Q: What is the target, and where does the antibody meet it?

A: It is a translation elongation factor-like protein from a Marinimicrobia bacterium, possibly just one domain. The site combines a mixed hydrophobic and polar strand surface with an acidic loop. The structures and binding effects here may be plausible, but all are computed, not measured.

Q: I have the sequences, numbered sequentially along each chain.

The target: MKEEEIGYVSNFMGNISVVIIEMTSGTLETGDTVHFKGRTTDFSETVSSMQIDHESVDKVKKNDSLGLKVKNKVRKRDKVYKVVD

The starting Fv: VH: EVQLQESGPSLVKPSQTLSLTCSVTGDSISDDYWSWIRKFPGNKLEYMGYIFYTGSTFYHPSLKSRISITRDTSKNQHYLQLSSVTTEDTATYYCANGQLRYWGEGTLVTVSA VL: DIVLTQSPATLSVTPGDSVSLSCRASQSILVFLHWYQQKSHESPRLLIKYVDTLESGIPSRFSGSGSGTDFTLSINSVETEDFGMYFCQQSFSKPKTFGGGTKLEIK

Modelled complex:
């Protein structure tokens, strides 16, 4: 399993289960698998929906800030990887 | 190094249509969505609207009857048209990318008879 | 429309002072609050996104805090290049709106 670091968690709104991801590299598309990794965080999820400024998007790139609904808790500064094979 | 530059007339008469062009270099306009913002005398900023990468638009409700935002991906430009202008539309007009990270230099447009 | 109220309107300080600028939203905007700087004859410059995430290239003397309706931009040890206008901006609800600004000026 190969992974590329694509960004980090800048915020998490636990009451609505939305993470804000800051993209630092690469791209992310609906259907990709992301791996969140930090001191207390280690899980993968398939990207089912992404939003930028309350618009649904199907692709994001370097320097975008996006909202993503997740099933598990994350913490600020957790790293985000994209599974690439 | 995305760069944006506004161009168009600096003086427009009341009841005419204000037309501005935003030229983008360093990135393709098809990879983002693009916004127009204006700053009135007295430092009040107003978000005017955007054109999304799909071609769909959002307009500020107060401008919806008068505003049009369009693009030409082959020229890497997007455009603002604001019809039926009055002196209250006098402002510095900025183009920006959708998340307002990259801004143009701004262009002052004065509406005066 | 969500109204953002910034205070004070003007803040006069000496270089080296530390300052806090306030932004209040008319309703909760969660963490969807961003800060911009605009110096004379320049375009707005993004400083901080999502309350407390520093934009790349912004000095660490800038920081942000808050959530919900009350937000603060802090500048630790103001430098001469920091004088100018500061705006908050929300992206929680369409249309995006800006605060009325705080002018940071030399005393």
């Amino acid at each position: 399993m190969k992974e590329e670091e694509i960004g980090y968690v800048s915020n998490f709104m636990g009451n609505i289960s939305v993470v804000i991801i800051e993209m630092t590299s690469g791209t992310l598309e609906t259907g990709d698998t992301v791996h969140f990794k930090g001191r207390t965080t280690d899980f993968s999820e398939t990207v089912s929906s992404m939003q930028i400024d309350h618009e649904s998007v199907d692709k994001v790139k370097k320097n975008d800030s996006l909202g993503l609904k997740v099933k598990n808790k994350v913490r600020k500064r957790d790293k985000v990887y994209k599974v690439v094979d | 190094e995305v760069q944006l530059q506004e161009s168009g007339p600096s003086l427009v008469k009341p009841s005419q249509t204000l037309s501005l062009t935003c030229s983008v270099t360093g990135d393709s306009i098809s990879d983002d969505y693009w916004s127009w913002i204006r700053k009135f005398p007295g430092n009040k900023l107003e978000y005017m609207g955007y054109i999304f990468y799909t071609g769909s638009t959002f307009y500020h409700p107060s401008l919806k009857s008068r505003i049009s935002i369009t693009r030409d991906t082959s020229k890497n430009q997007h455009y603002l048209q604001l019809s039926s202008v009055t002196t209250e539309d006098t402002a510095t007009y900025y183009c920006a990318n959708g998340q307002l990270r990259y801004w143009g230099e701004g262009t002052l447009v004065t509406v005066s008879a | 429309d969500i109204v953002l109220t910034q205070s004070p309107a003007t803040l006069s300080v000496t270089p080296g002072d530390s300052v806090s600028l306030s932004c209040r939203a008319s309703q909760s905007i969660l963490v969807f609050l961003h800060w911009y700087q605009q110096k004379s004859h320049e375009s707005p410059r993004l400083l901080i996104k999502y309350v407390d995430t520093l934009e790349s290239g912004i000095p660490s003397r800038f920081s942000g805090s808050g959530s919900g309706t009350d937000f603060t931009l802090s500048i630790n040890s103001v430098e001469t290049e920091d004088f100018g206008m500061y705006f908050c901006q929300q992206s929680f609800s369409k249309p995006k709106t800006f605060g009325g600004g705080t002018k940071l000026e030399i005393k």

What does F to Y at position 32 of the light chain do?

A: Predicted affinity is higher, and this variant becomes the running best. In CDR-L1, F32 lies against the target's M13 and I20, whereas Y32 touches M13 and H54. Tyrosine keeps the ring and adds a hydroxyl, which may suit this border between hydrophobic and polar surface.

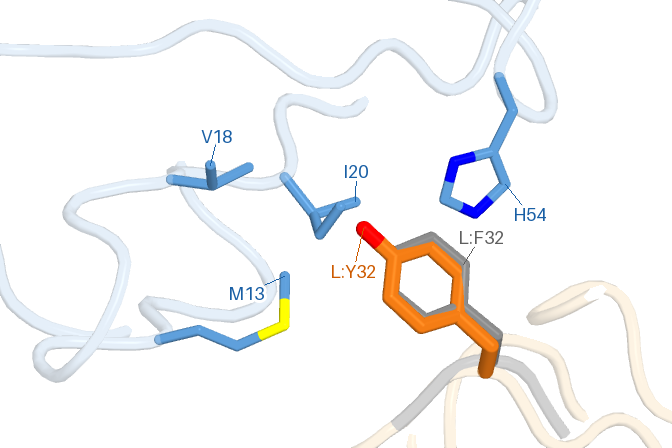
Light F to Y at position 32, with the old side chain gray, the new one orange, and target M13, I20 and H54 blue. These views use one predicted model apiece and draw its polar contacts as dashes; the text goes by what most predictions agree on, which may be fewer bonds.

Q: And Y to R at light position 50?

A: That brings a large predicted loss. In CDR-L2, Y50 rests on the target's I20 and S65, with a backbone hydrogen bond to N11. Arginine forms a salt bridge with E22 and a hydrogen bond to S65, but these apparently cannot replace a ring covering hydrophobic I20.

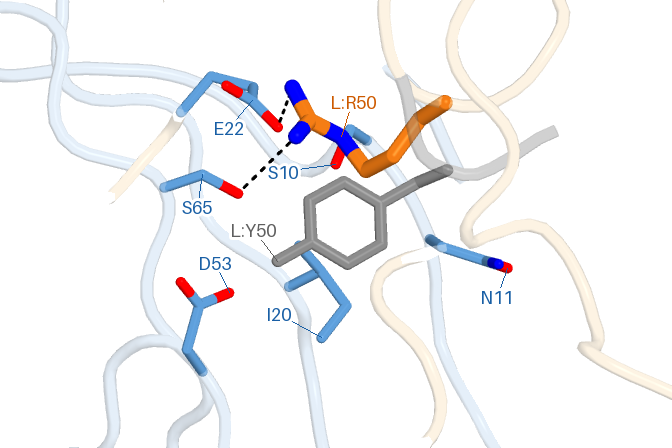
Light Y to R at position 50, near target I20, E22 and S65.

Q: What about Y to K at light position 32?

A: The variant is expected to be a much weaker binder. Lysine still touches the target's M13 but not H54, and heavy Y53 loses its hydrogen bonding to target D58. A flexible, charged chain seems a poor replacement for the ring.

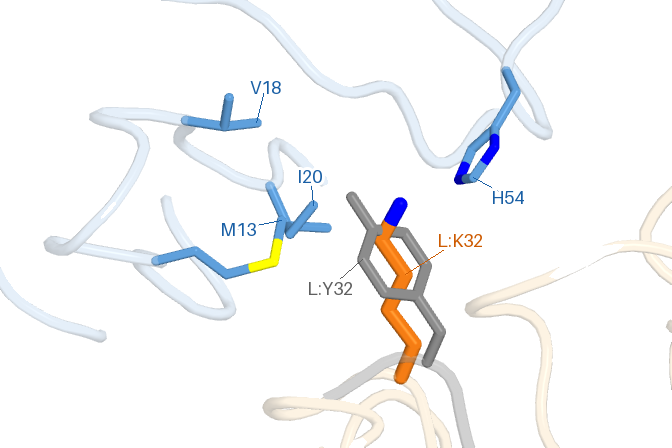
Light Y to K at position 32, near target M13 and H54.

Q: In the heavy chain, what comes of D to E at position 31?

A: Predicted affinity is about the same, so aspartate stays. This CDR-H1 residue leans on the target's K61, which glutamate only grazes. The negative charge is preserved, and the close contact appears to matter little.

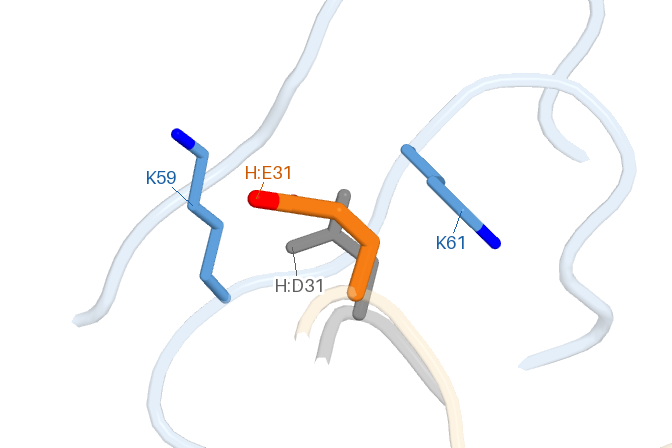
Heavy D to E at position 31, near target K59 and K61.

Q: How does Y to I at light position 32 fare?

A: It gives a predicted loss. Isoleucine keeps the contact with target M13 and gives up H54, while heavy Y53 again stops hydrogen bonding to D58. Hydrophobicity alone is apparently not enough here.

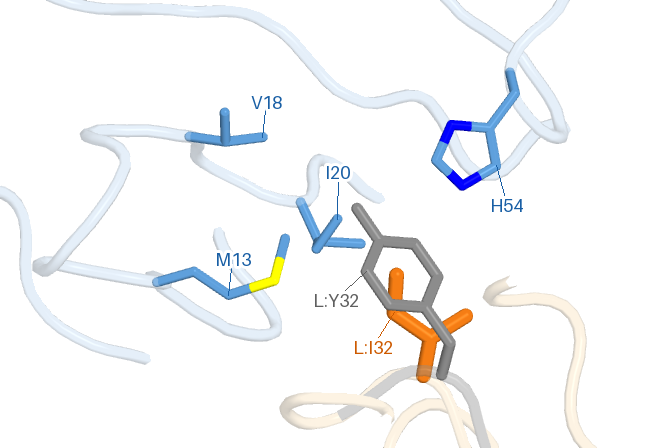
Light Y to I at position 32, near target M13 and H54.

Q: What happens with R to F at heavy position 101?

A: Predicted affinity is far lower. From CDR-H3, R101 lies against the target's N63 and hydrogen bonds to its side chain and backbone. Phenylalanine has no side-chain donor and settles on S65 instead. A new salt bridge between heavy D31 and target K59 does not compensate.

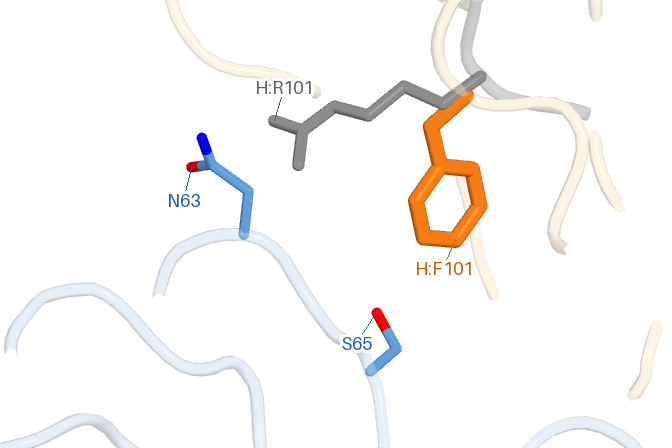
Heavy R to F at position 101, near target N63 and S65.

Q: And R to H at heavy position 101?

A: This is expected to be a weaker binder, though less so than with phenylalanine. Histidine retains the hydrogen bond to the backbone of target N63, but loses the side-chain bond and the packing. That suggests both hydrogen bonding and arginine's reach matter.

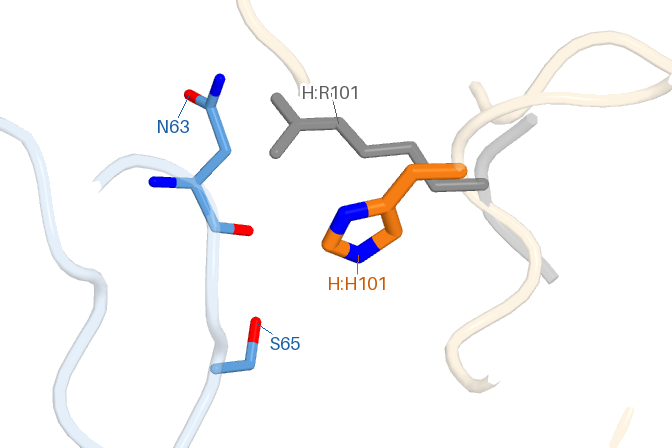
Heavy R to H at position 101, near target N63 and S65.

Q: What does D to Y at light position 52 do?

A: Predicted affinity hardly moves, and the running best stands. In CDR-L2, aspartate forms a salt bridge with the target's K76, while tyrosine merely brushes N11 and K76. The bridge may contribute little, or shifts elsewhere may offset its loss.

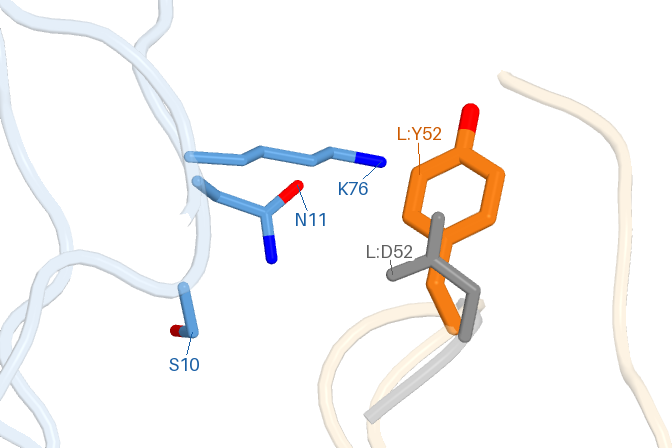
Light D to Y at position 52, near target N11 and K76.

Q: What about F to L at heavy position 52?

A: There is a predicted gain, and leucine joins light Y32 in the running best. In CDR-H2, phenylalanine touches the target's E55 and V57, leucine only E55. Nearby, heavy Q99 replaces heavy Y33 in hydrogen bonding to target D53, and light K96 loses its salt bridge there. The smaller side chain may let the loop settle differently, but the contacts offer no clear explanation.

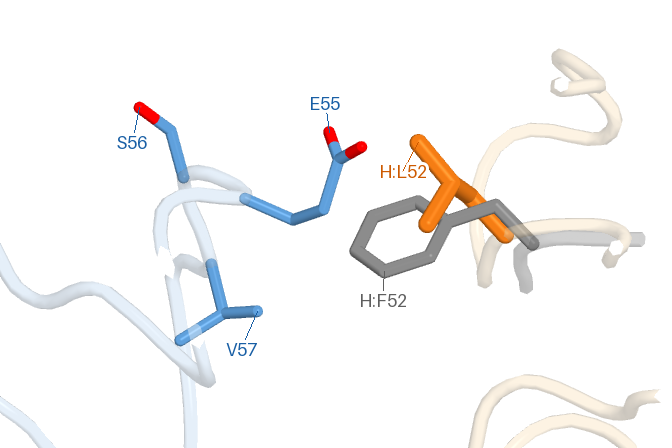
Heavy F to L at position 52, near target E55 and V57.

Q: With that leucine in place, how does D to E at heavy position 31 fare?

A: Again, predicted affinity is essentially unchanged, and aspartate remains. Either residue rests on the target's K61 and hydrogen bonds to it through the binder's backbone, an interaction that need not depend on side-chain length.

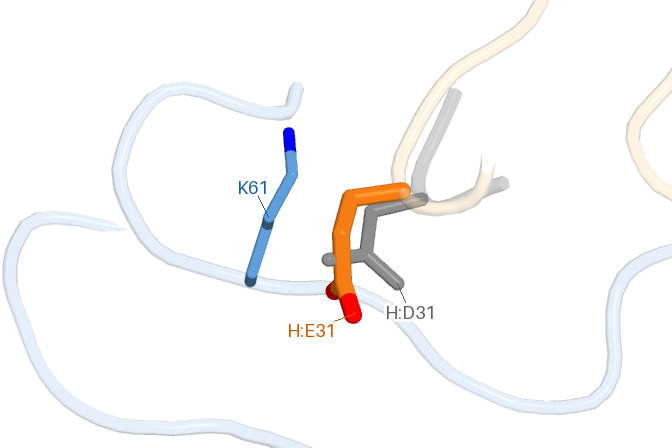
Heavy D to E at position 31, beside target K61.

Q: And Y to A at light position 32?

A: The predicted loss is large. Tyrosine now spans the target's M13, I20 and H54, while alanine scarcely reaches M13. Removing the ring probably leaves this patch uncovered, and light Y50 and S91 also lose touch with target D53.

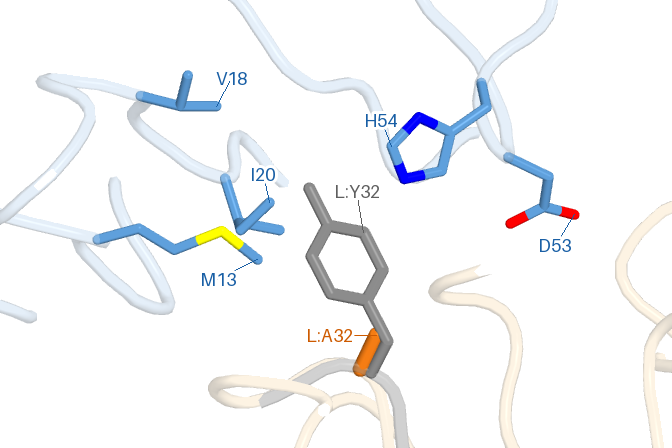
Light Y to A at position 32, near target M13, I20 and H54.

Q: What follows from Q to Y at heavy position 99?

A: A much weaker binder is expected. In CDR-H3, glutamine fits against the target's I52 and S65, hydrogen bonding to D53 and the S65 backbone. Tyrosine keeps I52 but turns to D64, and heavy D31 and D32 lose their interactions with K61. The ring may be too bulky for this spot.

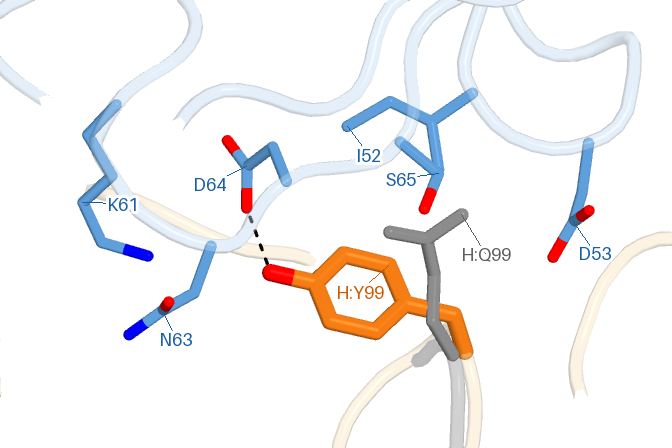
Heavy Q to Y at position 99, near target I52, D53, D64 and S65.

Q: How about Y to E at heavy position 33?

A: Predicted affinity is lower. This CDR-H1 tyrosine lies on the target's I52, whereas glutamate makes only glancing contact with I52 and E55. The likely costs are lost hydrophobic packing and a negative charge beside an already acidic loop.

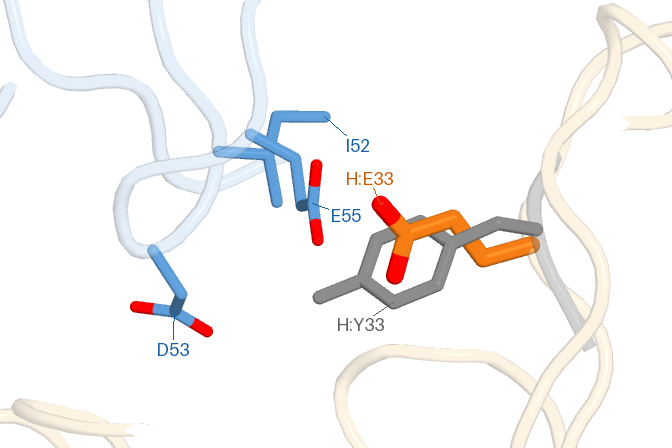
Heavy Y to E at position 33, near target I52, D53 and E55.

Q: What does Y to F at light position 32 do in the current design?

A: Restoring the original residue gives a predicted loss. Phenylalanine touches only the target's M13, dropping I20 and H54. Since the residues differ by just the hydroxyl, that group probably helps seat the ring, though it shows no hydrogen bond to the target.

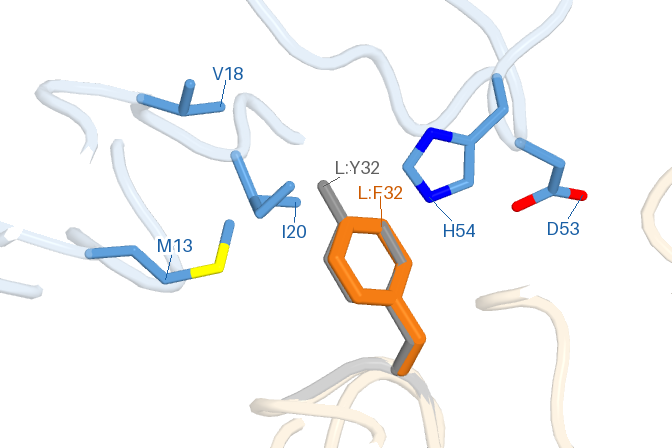
Light Y to F at position 32, near target M13, I20 and H54.

Q: And Y to D at light position 50?

A: Predicted affinity is far lower. Tyrosine covers the target's I20 and S65 and here hydrogen bonds to D53 and N11. With aspartate, the complex cannot be modelled reliably, so its contacts are unknown. Losing the ring and adding negative charge near target E22 and D53 are plausible causes.

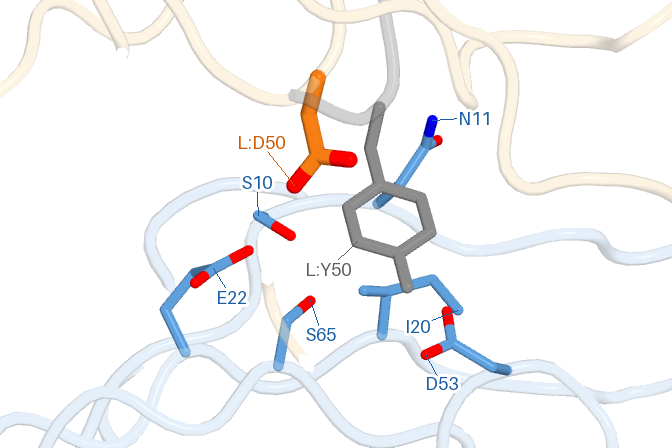
Light Y to D at position 50, near target I20, E22, D53 and S65.

Q: What comes of F to N at light position 92?

A: The variant is expected to be a stronger binder and becomes the running best. In CDR-L3, phenylalanine hydrogen bonds to the target's H54 only through its backbone. Asparagine bonds to H54 with its side chain, and light Y32 gains contact with D53, although heavy Q99 loses its bond there. A small amide seems to suit this polar loop.

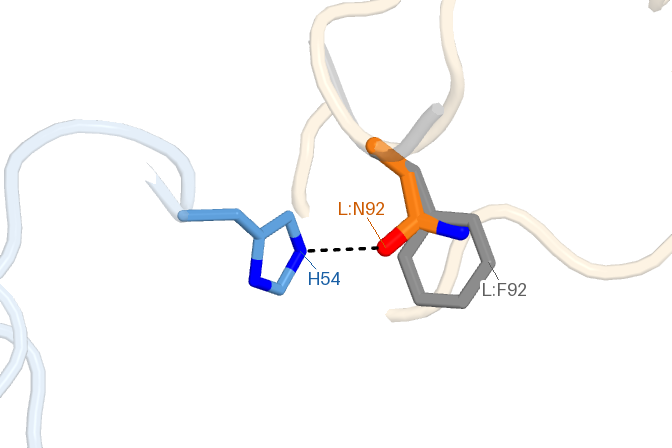
Light F to N at position 92, beside target H54.

Q: What about K to R at light position 94?

A: No real change in affinity is predicted, so lysine stays. Either side chain forms a salt bridge from CDR-L3 to the target's E55, suggesting that they supply the positive charge equally well.

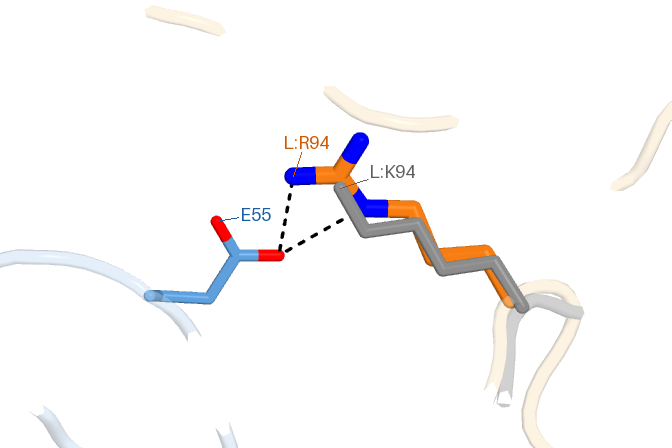
Light K to R at position 94, beside target E55.

Q: And T to R at light position 53?

A: It produces a large predicted loss. Like threonine, arginine in this CDR-L2 position touches the target's S10 and E22. However, the framework residue light K49 loses its packing and salt bridge with E22, and light Y32 leaves I20. The long, positive side chain may crowd or repel the lysine.

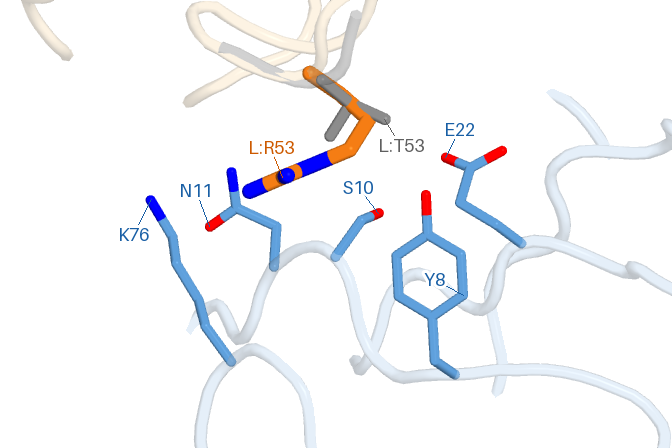
Light T to R at position 53, near target S10 and E22.

Q: Which design comes out best overall?

A: The one combining F to Y at light position 32, F to L at heavy position 52 and F to N at light position 92. Its predicted affinity is far higher than at the start, and its interface is modelled with confidence.

Its sequence: VH: EVQLQESGPSLVKPSQTLSLTCSVTGDSISDDYWSWIRKFPGNKLEYMGYILYTGSTFYHPSLKSRISITRDTSKNQHYLQLSSVTTEDTATYYCANGQLRYWGEGTLVTVSA VL: DIVLTQSPATLSVTPGDSVSLSCRASQSILVYLHWYQQKSHESPRLLIKYVDTLESGIPSRFSGSGSGTDFTLSINSVETEDFGMYFCQQSNSKPKTFGGGTKLEIK

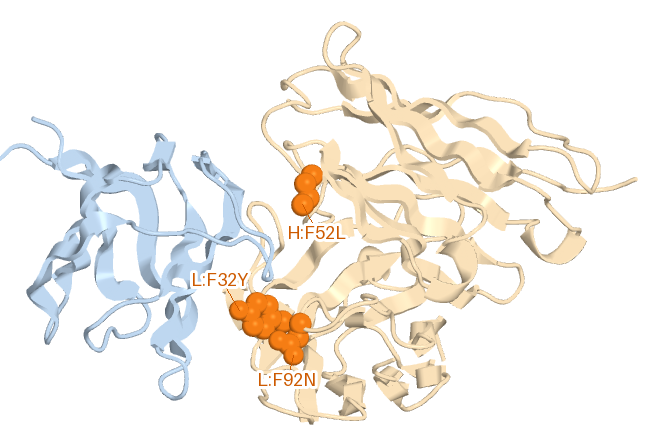
The whole final complex, with the target pale blue, the binder pale orange and side chains that differ from the start as orange spheres.

Q: So what does this target want from a binder?

A: The predictions favor tyrosines over its hydrophobic residues: light Y32 across M13 and I20 toward H54, light Y50 on I20, and heavy Y33 on I52. They favor well-fitted hydrogen bonders at its polar spots: heavy Q99 at the S65 backbone, heavy R101 at N63 and light N92 at H54. Leucine is preferred to phenylalanine at heavy position 52, and compact threonine to arginine at light position 53, where light K49 can then pair with target E22.

There is latitude at heavy position 31 and light positions 52 and 94, at least for the substitutions tried. The predictions argue against trading the interface tyrosines for charged residues, shrinking light Y32, or putting aromatic rings at heavy positions 99 and 101. A new salt bridge is not expected to help much if it costs the packing around it.